Client: The target is a DUF3553 domain-containing protein from Terriglobia.

Target sequence: MATKQPYAPGAQVEHGKFGLGSVVTCTDEYIVIKFDDHGEKKFISSMALASLKKSDRTPPVEKRATRARKKVAAPPPAAPPTPASQT

Starting nanobody: QVQLVESGGGLVQAGGSLRLSCAASGRGSSIIIVGWFRQAPGKERDIVAAIDTDTGSTYYADSVKGRFTISRDNAKNTVYLQMNSLKPEDTAVYYCNAQYLTGSSPYLADSWGQGTQVTVSS

Consultant: All structures and outcomes here are computed predictions, with no experimental check.

Client: The first trial makes Q99W and L108I in CDR3, numbering sequentially along each chain. What happens?

Consultant: Q99 lies against target F43, I44 and M47 and hydrogen-bonds to the I44 backbone, while L108 touches F43. The pair is predicted to diminish binding sharply, leaving no reliable pose. Tryptophan may be too bulky to reproduce glutamine's backbone bond, though L108I could also contribute.

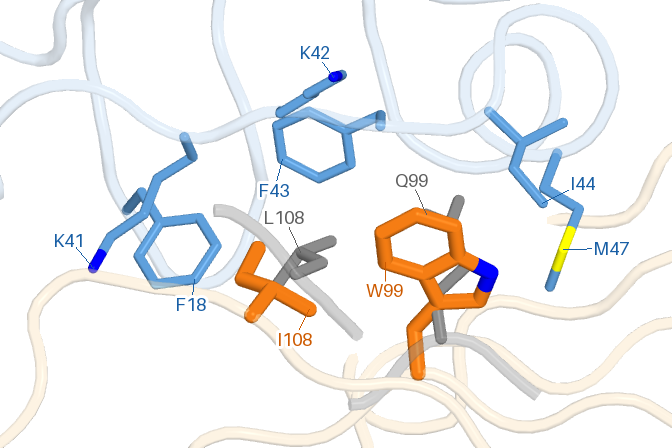
Q99W and L108I near target F43, I44 and M47, with old side chains gray, new ones orange and target residues blue. In every panel, a dashed line is a polar contact in that particular model; the text goes by what most predictions agree on, which may be fewer bonds.

Client: What about N97Q with Q99G, both in CDR3?

Consultant: N97 shares target M47 with Q99. Predicted binding is greatly reduced, and the complex is uncertain. Glycine removes Q99's packing and hydrogen-bonding side chain, a plausible cost that cannot be separated from lengthening residue 97.

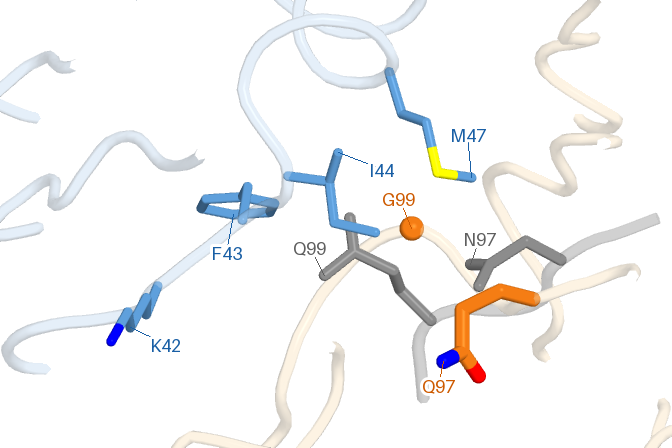
N97Q and Q99G near target K42, F43, I44 and M47.

Client: And A50K with S57K in CDR2?

Consultant: Binder A50 rests on target M47, and S57 hydrogen-bonds to the backbone of the target's own A50. This variant is predicted to bind much worse, with no dependable placement. Long, charged lysines probably fit poorly where small residues meet a largely nonpolar helix surface.

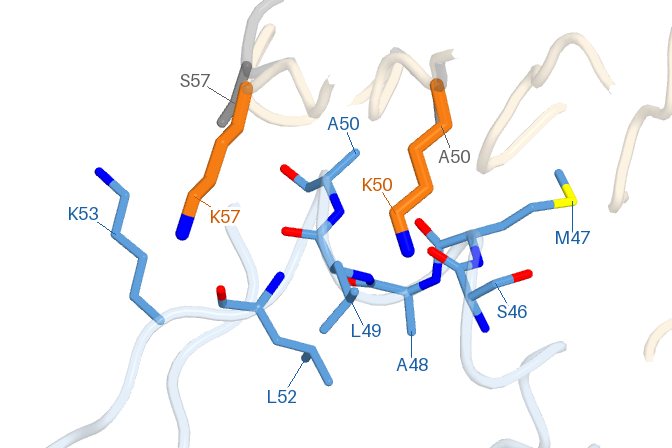
Overlay of A50K and S57K near target M47, L49 and A50.

Client: How does A50W fare with D110M?

Consultant: Binder A50 touches target M47, and D110 in CDR3 touches target I44. Together the changes are predicted to be very harmful, and no clear pose emerges. Both replacements are hydrophobic, but tryptophan may need far more room than alanine's site offers.

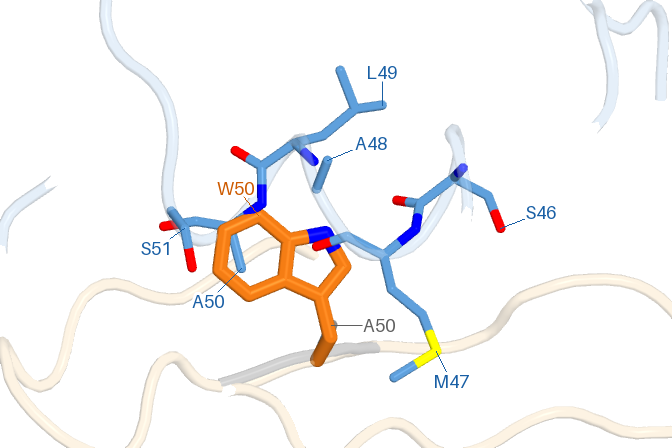
Overlay of A50W near target S46, M47 and A50.

Client: Next are S57G and L101R.

Consultant: S57 bonds to the backbone of target A50, and L101 in CDR3 leans on target F18. Predicted binding is strongly reduced, without a trustworthy pose. Arginine brings positive charge near target K17 and K41, which might be unfavorable, but this pair cannot assign blame.

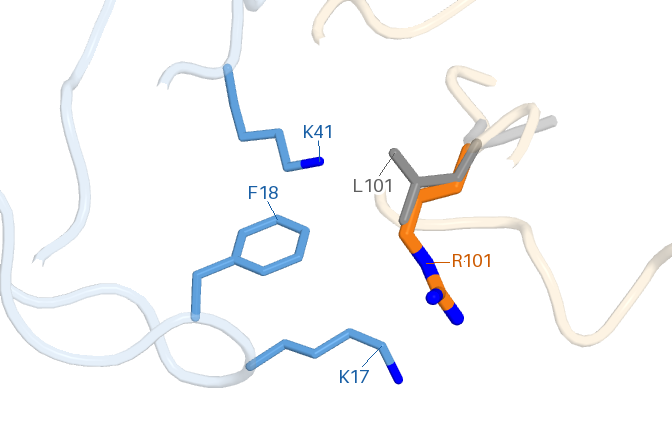
L101R near target K17, F18 and K41.

Client: What if the same positions take S57D and L101K?

Consultant: These replace the same serine at target A50 and leucine at target F18. The design is predicted to bind worse, and its placement is unresolved. Lysine could suffer from the nearby positive charges, and aspartate cannot normally donate a hydrogen bond as serine does.

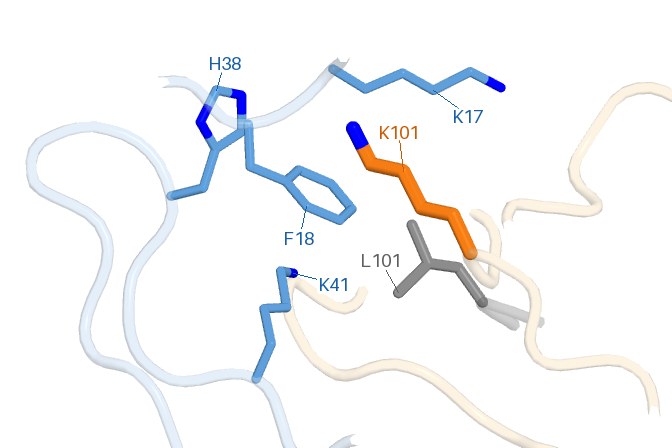
L101K near target K17, F18, H38 and K41.

Client: Now D52P, T55E and T58G in CDR2, plus L101M?

Consultant: D52 both touches and hydrogen-bonds to target S51. T55 grazes target G16, T58 grazes target A50, and L101 meets F18. The set is predicted to diminish binding. P52 contacts target A50 instead of S51, E55 and G58 make no lasting contact, and M101 reaches target K17 and F18. Binder I47 gains target M47, but I33 loses target F43 and S57 loses its backbone bond. The lost hydrogen bonds may outweigh the new packing.

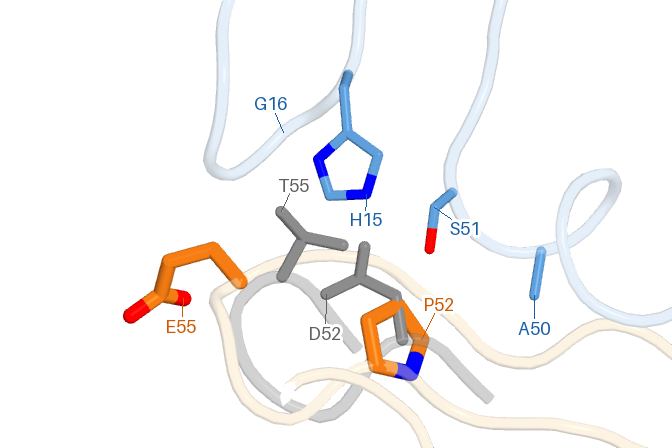
D52P and T55E near target H15, G16, A50 and S51.

Client: And D52P with just L101I?

Consultant: The original residues engage target S51 and F18, respectively. Predicted binding is reduced, and the pose is in doubt. Proline cannot supply aspartate's hydrogen bond and may distort CDR2, although isoleucine's different branching could matter too.

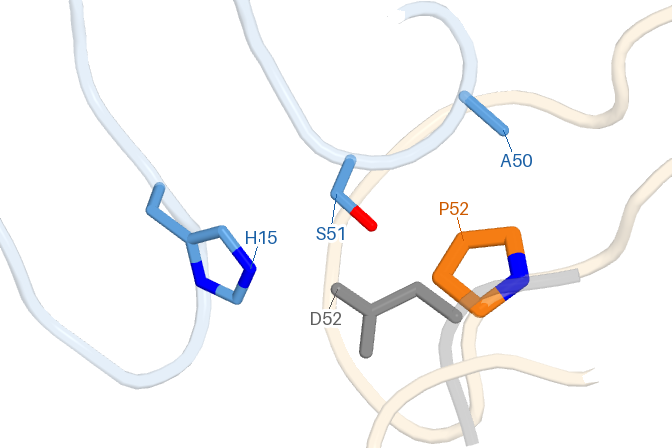
D52P near target H15, A50 and S51.

Client: What comes of D54Y in CDR2 with N97Y, Q99S and L101Q?

Consultant: D54 only brushes target G16, while the CDR3 residues cover target F18, F43, I44 and M47. The combination is predicted to be harmful. Y54 and Q101 each hydrogen-bond to target K17, Y54 also rests against it, and Q101 keeps F18. Y97 touches I44 and M47, binder I47 gains M47, and L108 adds F18 and K41. Yet S99 has no stable contact, suggesting that these additions cannot replace glutamine's grip on the target strand.

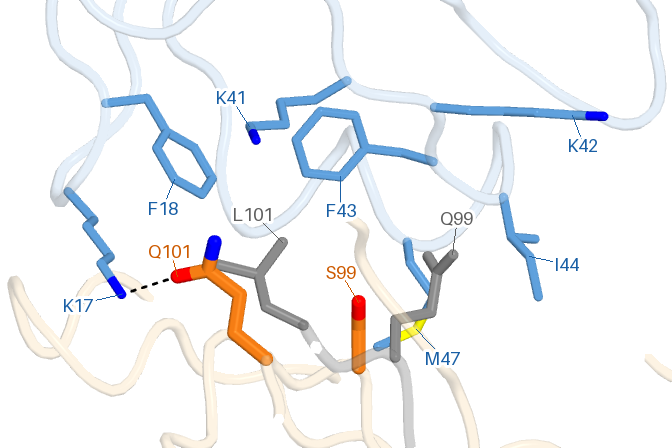
Q99S and L101Q near target K17, F18, F43, I44 and M47.

Client: How about I33Y and G35T in CDR1, with T55V and P106L?

Consultant: I33 sits against target F43 and M47. The rest make only faint contact: G35 with target M47, T55 with G16, and P106 in CDR3 with E40 and K41. The variant is predicted to bind far worse and has no convincing pose. Larger residues at 33 and 35 may crowd M47, though no single change is isolated.

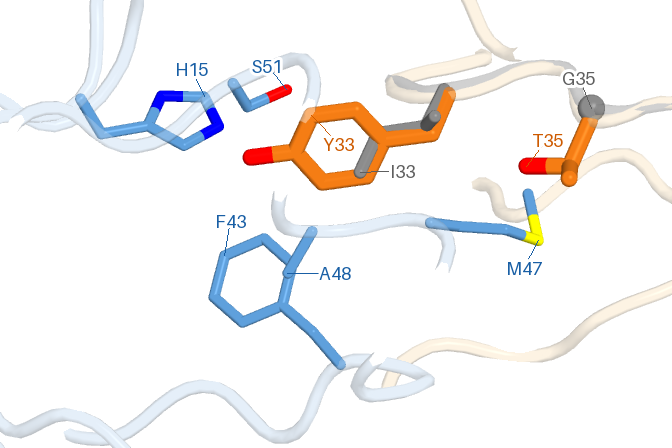
Overlay of I33Y and G35T near target F43, M47 and S51.

Client: And G35W, N97S, L101Y and Y107W?

Consultant: G35 skims target M47, N97 presses on it, and L101 meets F18. Y107 in CDR3 has no regular target contact. Predicted binding is severely reduced, with no reliable arrangement. Tryptophan in place of glycine could obstruct M47, but the other changes obscure the cause.

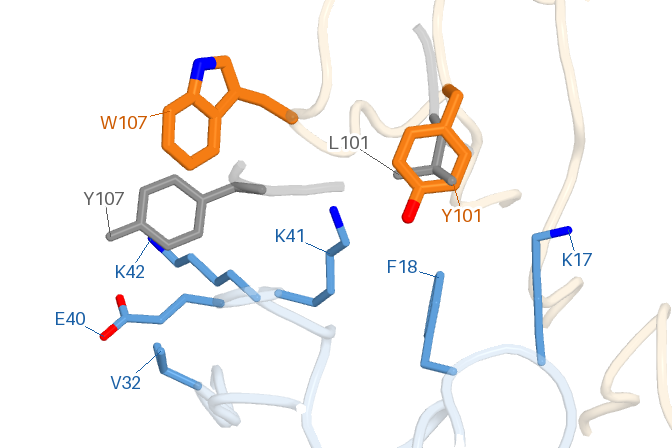
Overlay of L101Y and Y107W near target K17, F18, E40 and K41.

Client: What do I33V and D110T do?

Consultant: I33 contacts target F43 and M47, and D110 contacts target I44. The pair is predicted to boost binding and becomes the current lead. V33 keeps only M47, and T110 just grazes I44, so added contact is not the explanation. A smaller side chain may ease the fit around M47, or removing a charge beside nonpolar I44 may help.

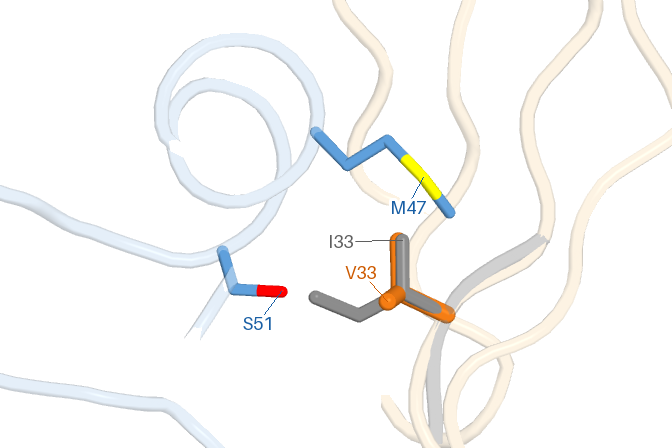
Overlay of I33V near target M47 and S51.

Client: On that lead, what about S57G with S105G?

Consultant: S57 bonds to the target A50 backbone, while S105 in CDR3 has no persistent contact. Predicted binding is improved, and both changes join the current lead. G57 only brushes target A50, and G105 stays clear, so the serine's bond is dispensable here. Glycine might let the loops settle more comfortably. Since S57G also accompanied L101R, suspicion in that trial shifts toward arginine, although the background differs.

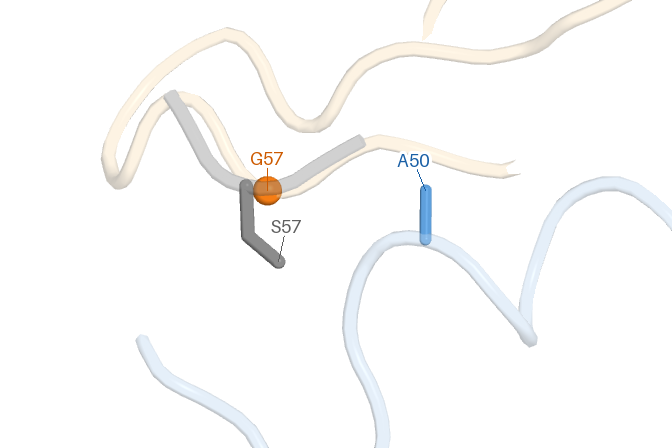
S57G beside target A50.

Client: Next come Y59S in CDR2 and A98L in CDR3.

Consultant: Y59 lies across target L49 and A50, and A98 lightly touches target M47. These changes are predicted to be very harmful. S59 still reaches both helix residues, while L98 makes no steady contact. Serine probably covers that nonpolar patch less well than an aromatic ring, and leucine might disturb the base of CDR3.

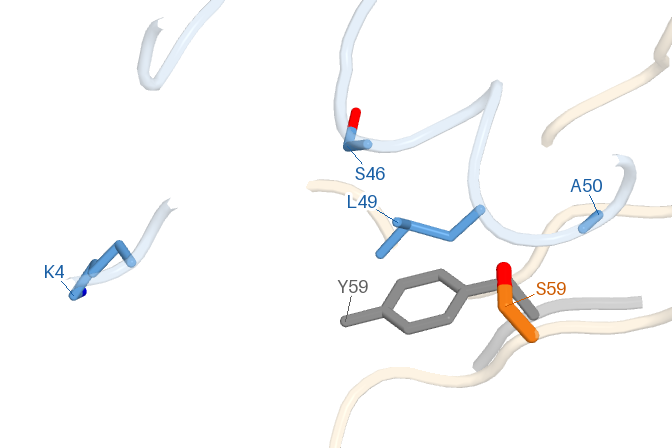
Y59S near target S46, L49 and A50.

Client: And Y59Q with A98F?

Consultant: Again the originals are tyrosine on target L49 and A50 and alanine at the edge of M47. The design is predicted to bind much worse than the current lead. Q59 retains both partners, and F98 finds no lasting one. Both trials remove the ring at 59 and enlarge 98, so either could be responsible.

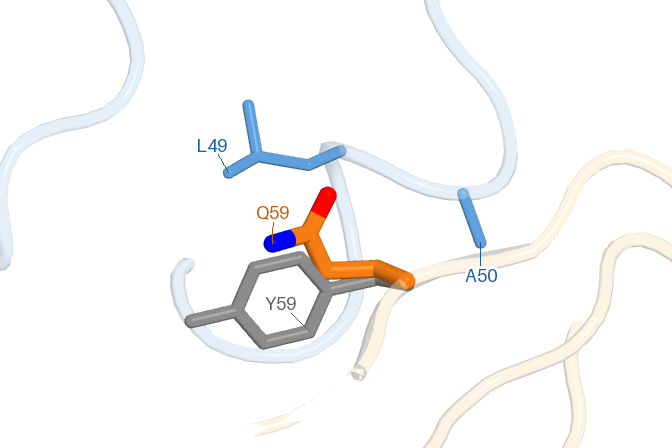
Overlay of Y59Q near target L49 and A50.

Client: What happens with V34A in CDR1 and A50L?

Consultant: V34 has slight contact with target M47, and binder A50 sits against it. The pair is predicted to diminish binding greatly, and the pose becomes uncertain. Lysine, tryptophan and leucine at binder position 50 all accompany large predicted losses, suggesting a tight space, though each comes with another change. V34A might also weaken the nanobody's core.

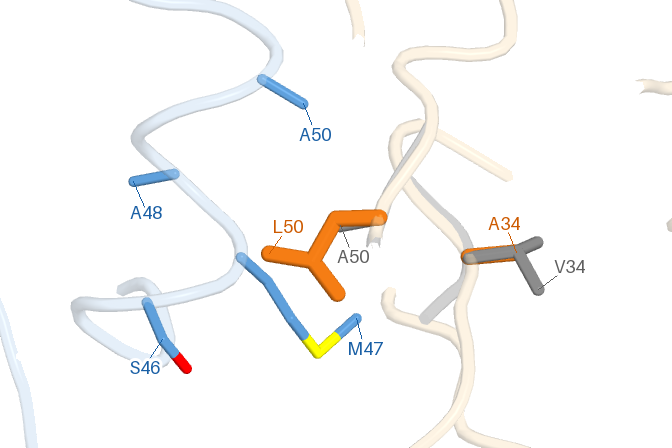
Overlay of A50L and V34A near target S46, M47 and A50.

Client: How do D52N, G57S, A98E and P106E turn out?

Consultant: In the current lead, D52 hydrogen-bonds to target S51, G57 grazes target A50, A98 grazes M47, and the P106 backbone bonds to target K41. Predicted binding is much reduced, with no credible pose. Asparagine may be a weaker partner for S51, and the glutamates could reshape CDR3, but their effects are entangled.

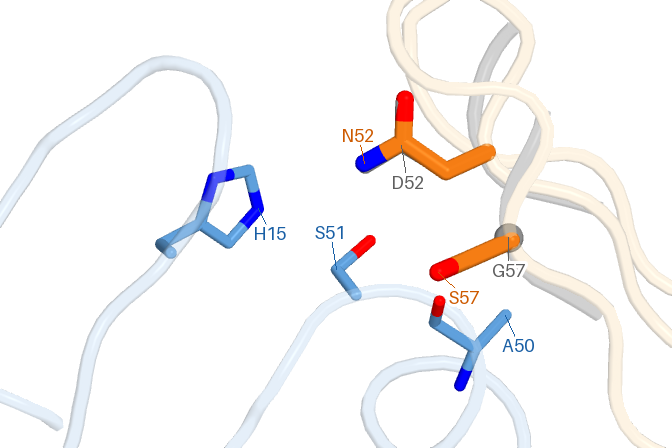
Overlay of D52N and G57S near target H15, A50 and S51.

Client: And S30T in CDR1, T53A and D54N in CDR2, and G103E in CDR3?

Consultant: S30 skims target K17, and the others have no consistent contact in the current lead. The set is predicted to be helpful and is carried forward. T30 still skims K17, N54 lightly touches target G16 and K17, and A53 and E103 make no steady contact. Such small differences do not explain the gain.

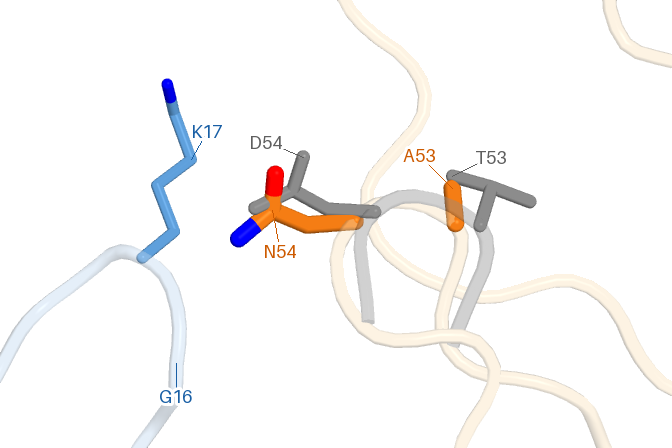
Overlay of T53A and D54N near target G16 and K17.

Client: Which design is best overall?

Consultant: That last one, carrying S30T, I33V, T53A, D54N, S57G, G103E, S105G and D110T. It is predicted to bind far better than the start, with a confidently modelled interface.

Final sequence: QVQLVESGGGLVQAGGSLRLSCAASGRGSTIIVVGWFRQAPGKERDIVAAIDANTGGTYYADSVKGRFTISRDNAKNTVYLQMNSLKPEDTAVYYCNAQYLTESGPYLATSWGQGTQVTVSS

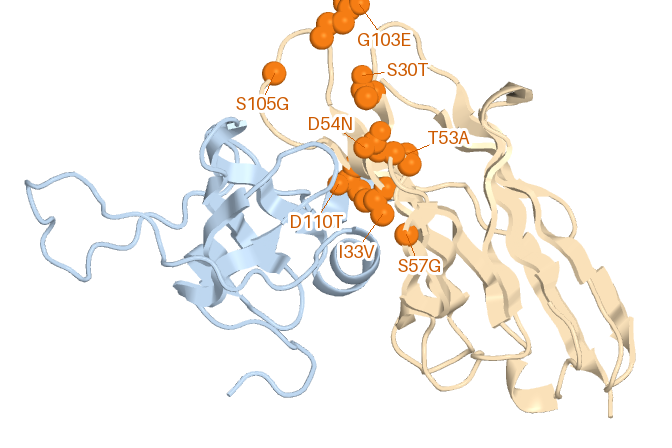
The final complex, with the target pale blue, the binder pale orange and side chains that differ from the start as orange spheres.

Client: So what does this target want from a binder?

Consultant: The predictions favor a close fit around target M47, supplied by binder V33, F37, A50 and N97. Along that helical stretch, binder I47 meets target S46, aromatic Y59 covers target L49 and A50, and D52 hydrogen-bonds to S51. On the target strand, they favor glutamine at binder 99, which bonds to the K42 and I44 backbones and lies against F43 and I44. Binder L108 adds packing on K41 and F43, and the P106 backbone bonds to K41. The target's loop takes hydrophobic partners, with binder I32 on K17 and F18 and binder L101 on F18.

The predicted gains come from trimming binder residues 33 and 110 and adjusting the loops at the rim. The predictions disfavor bulk at binder 35, 50 and 98, positive charge at 101, and replacing D52, Y59 or Q99. Every trial combines changes, so these preferences for individual positions remain inferences.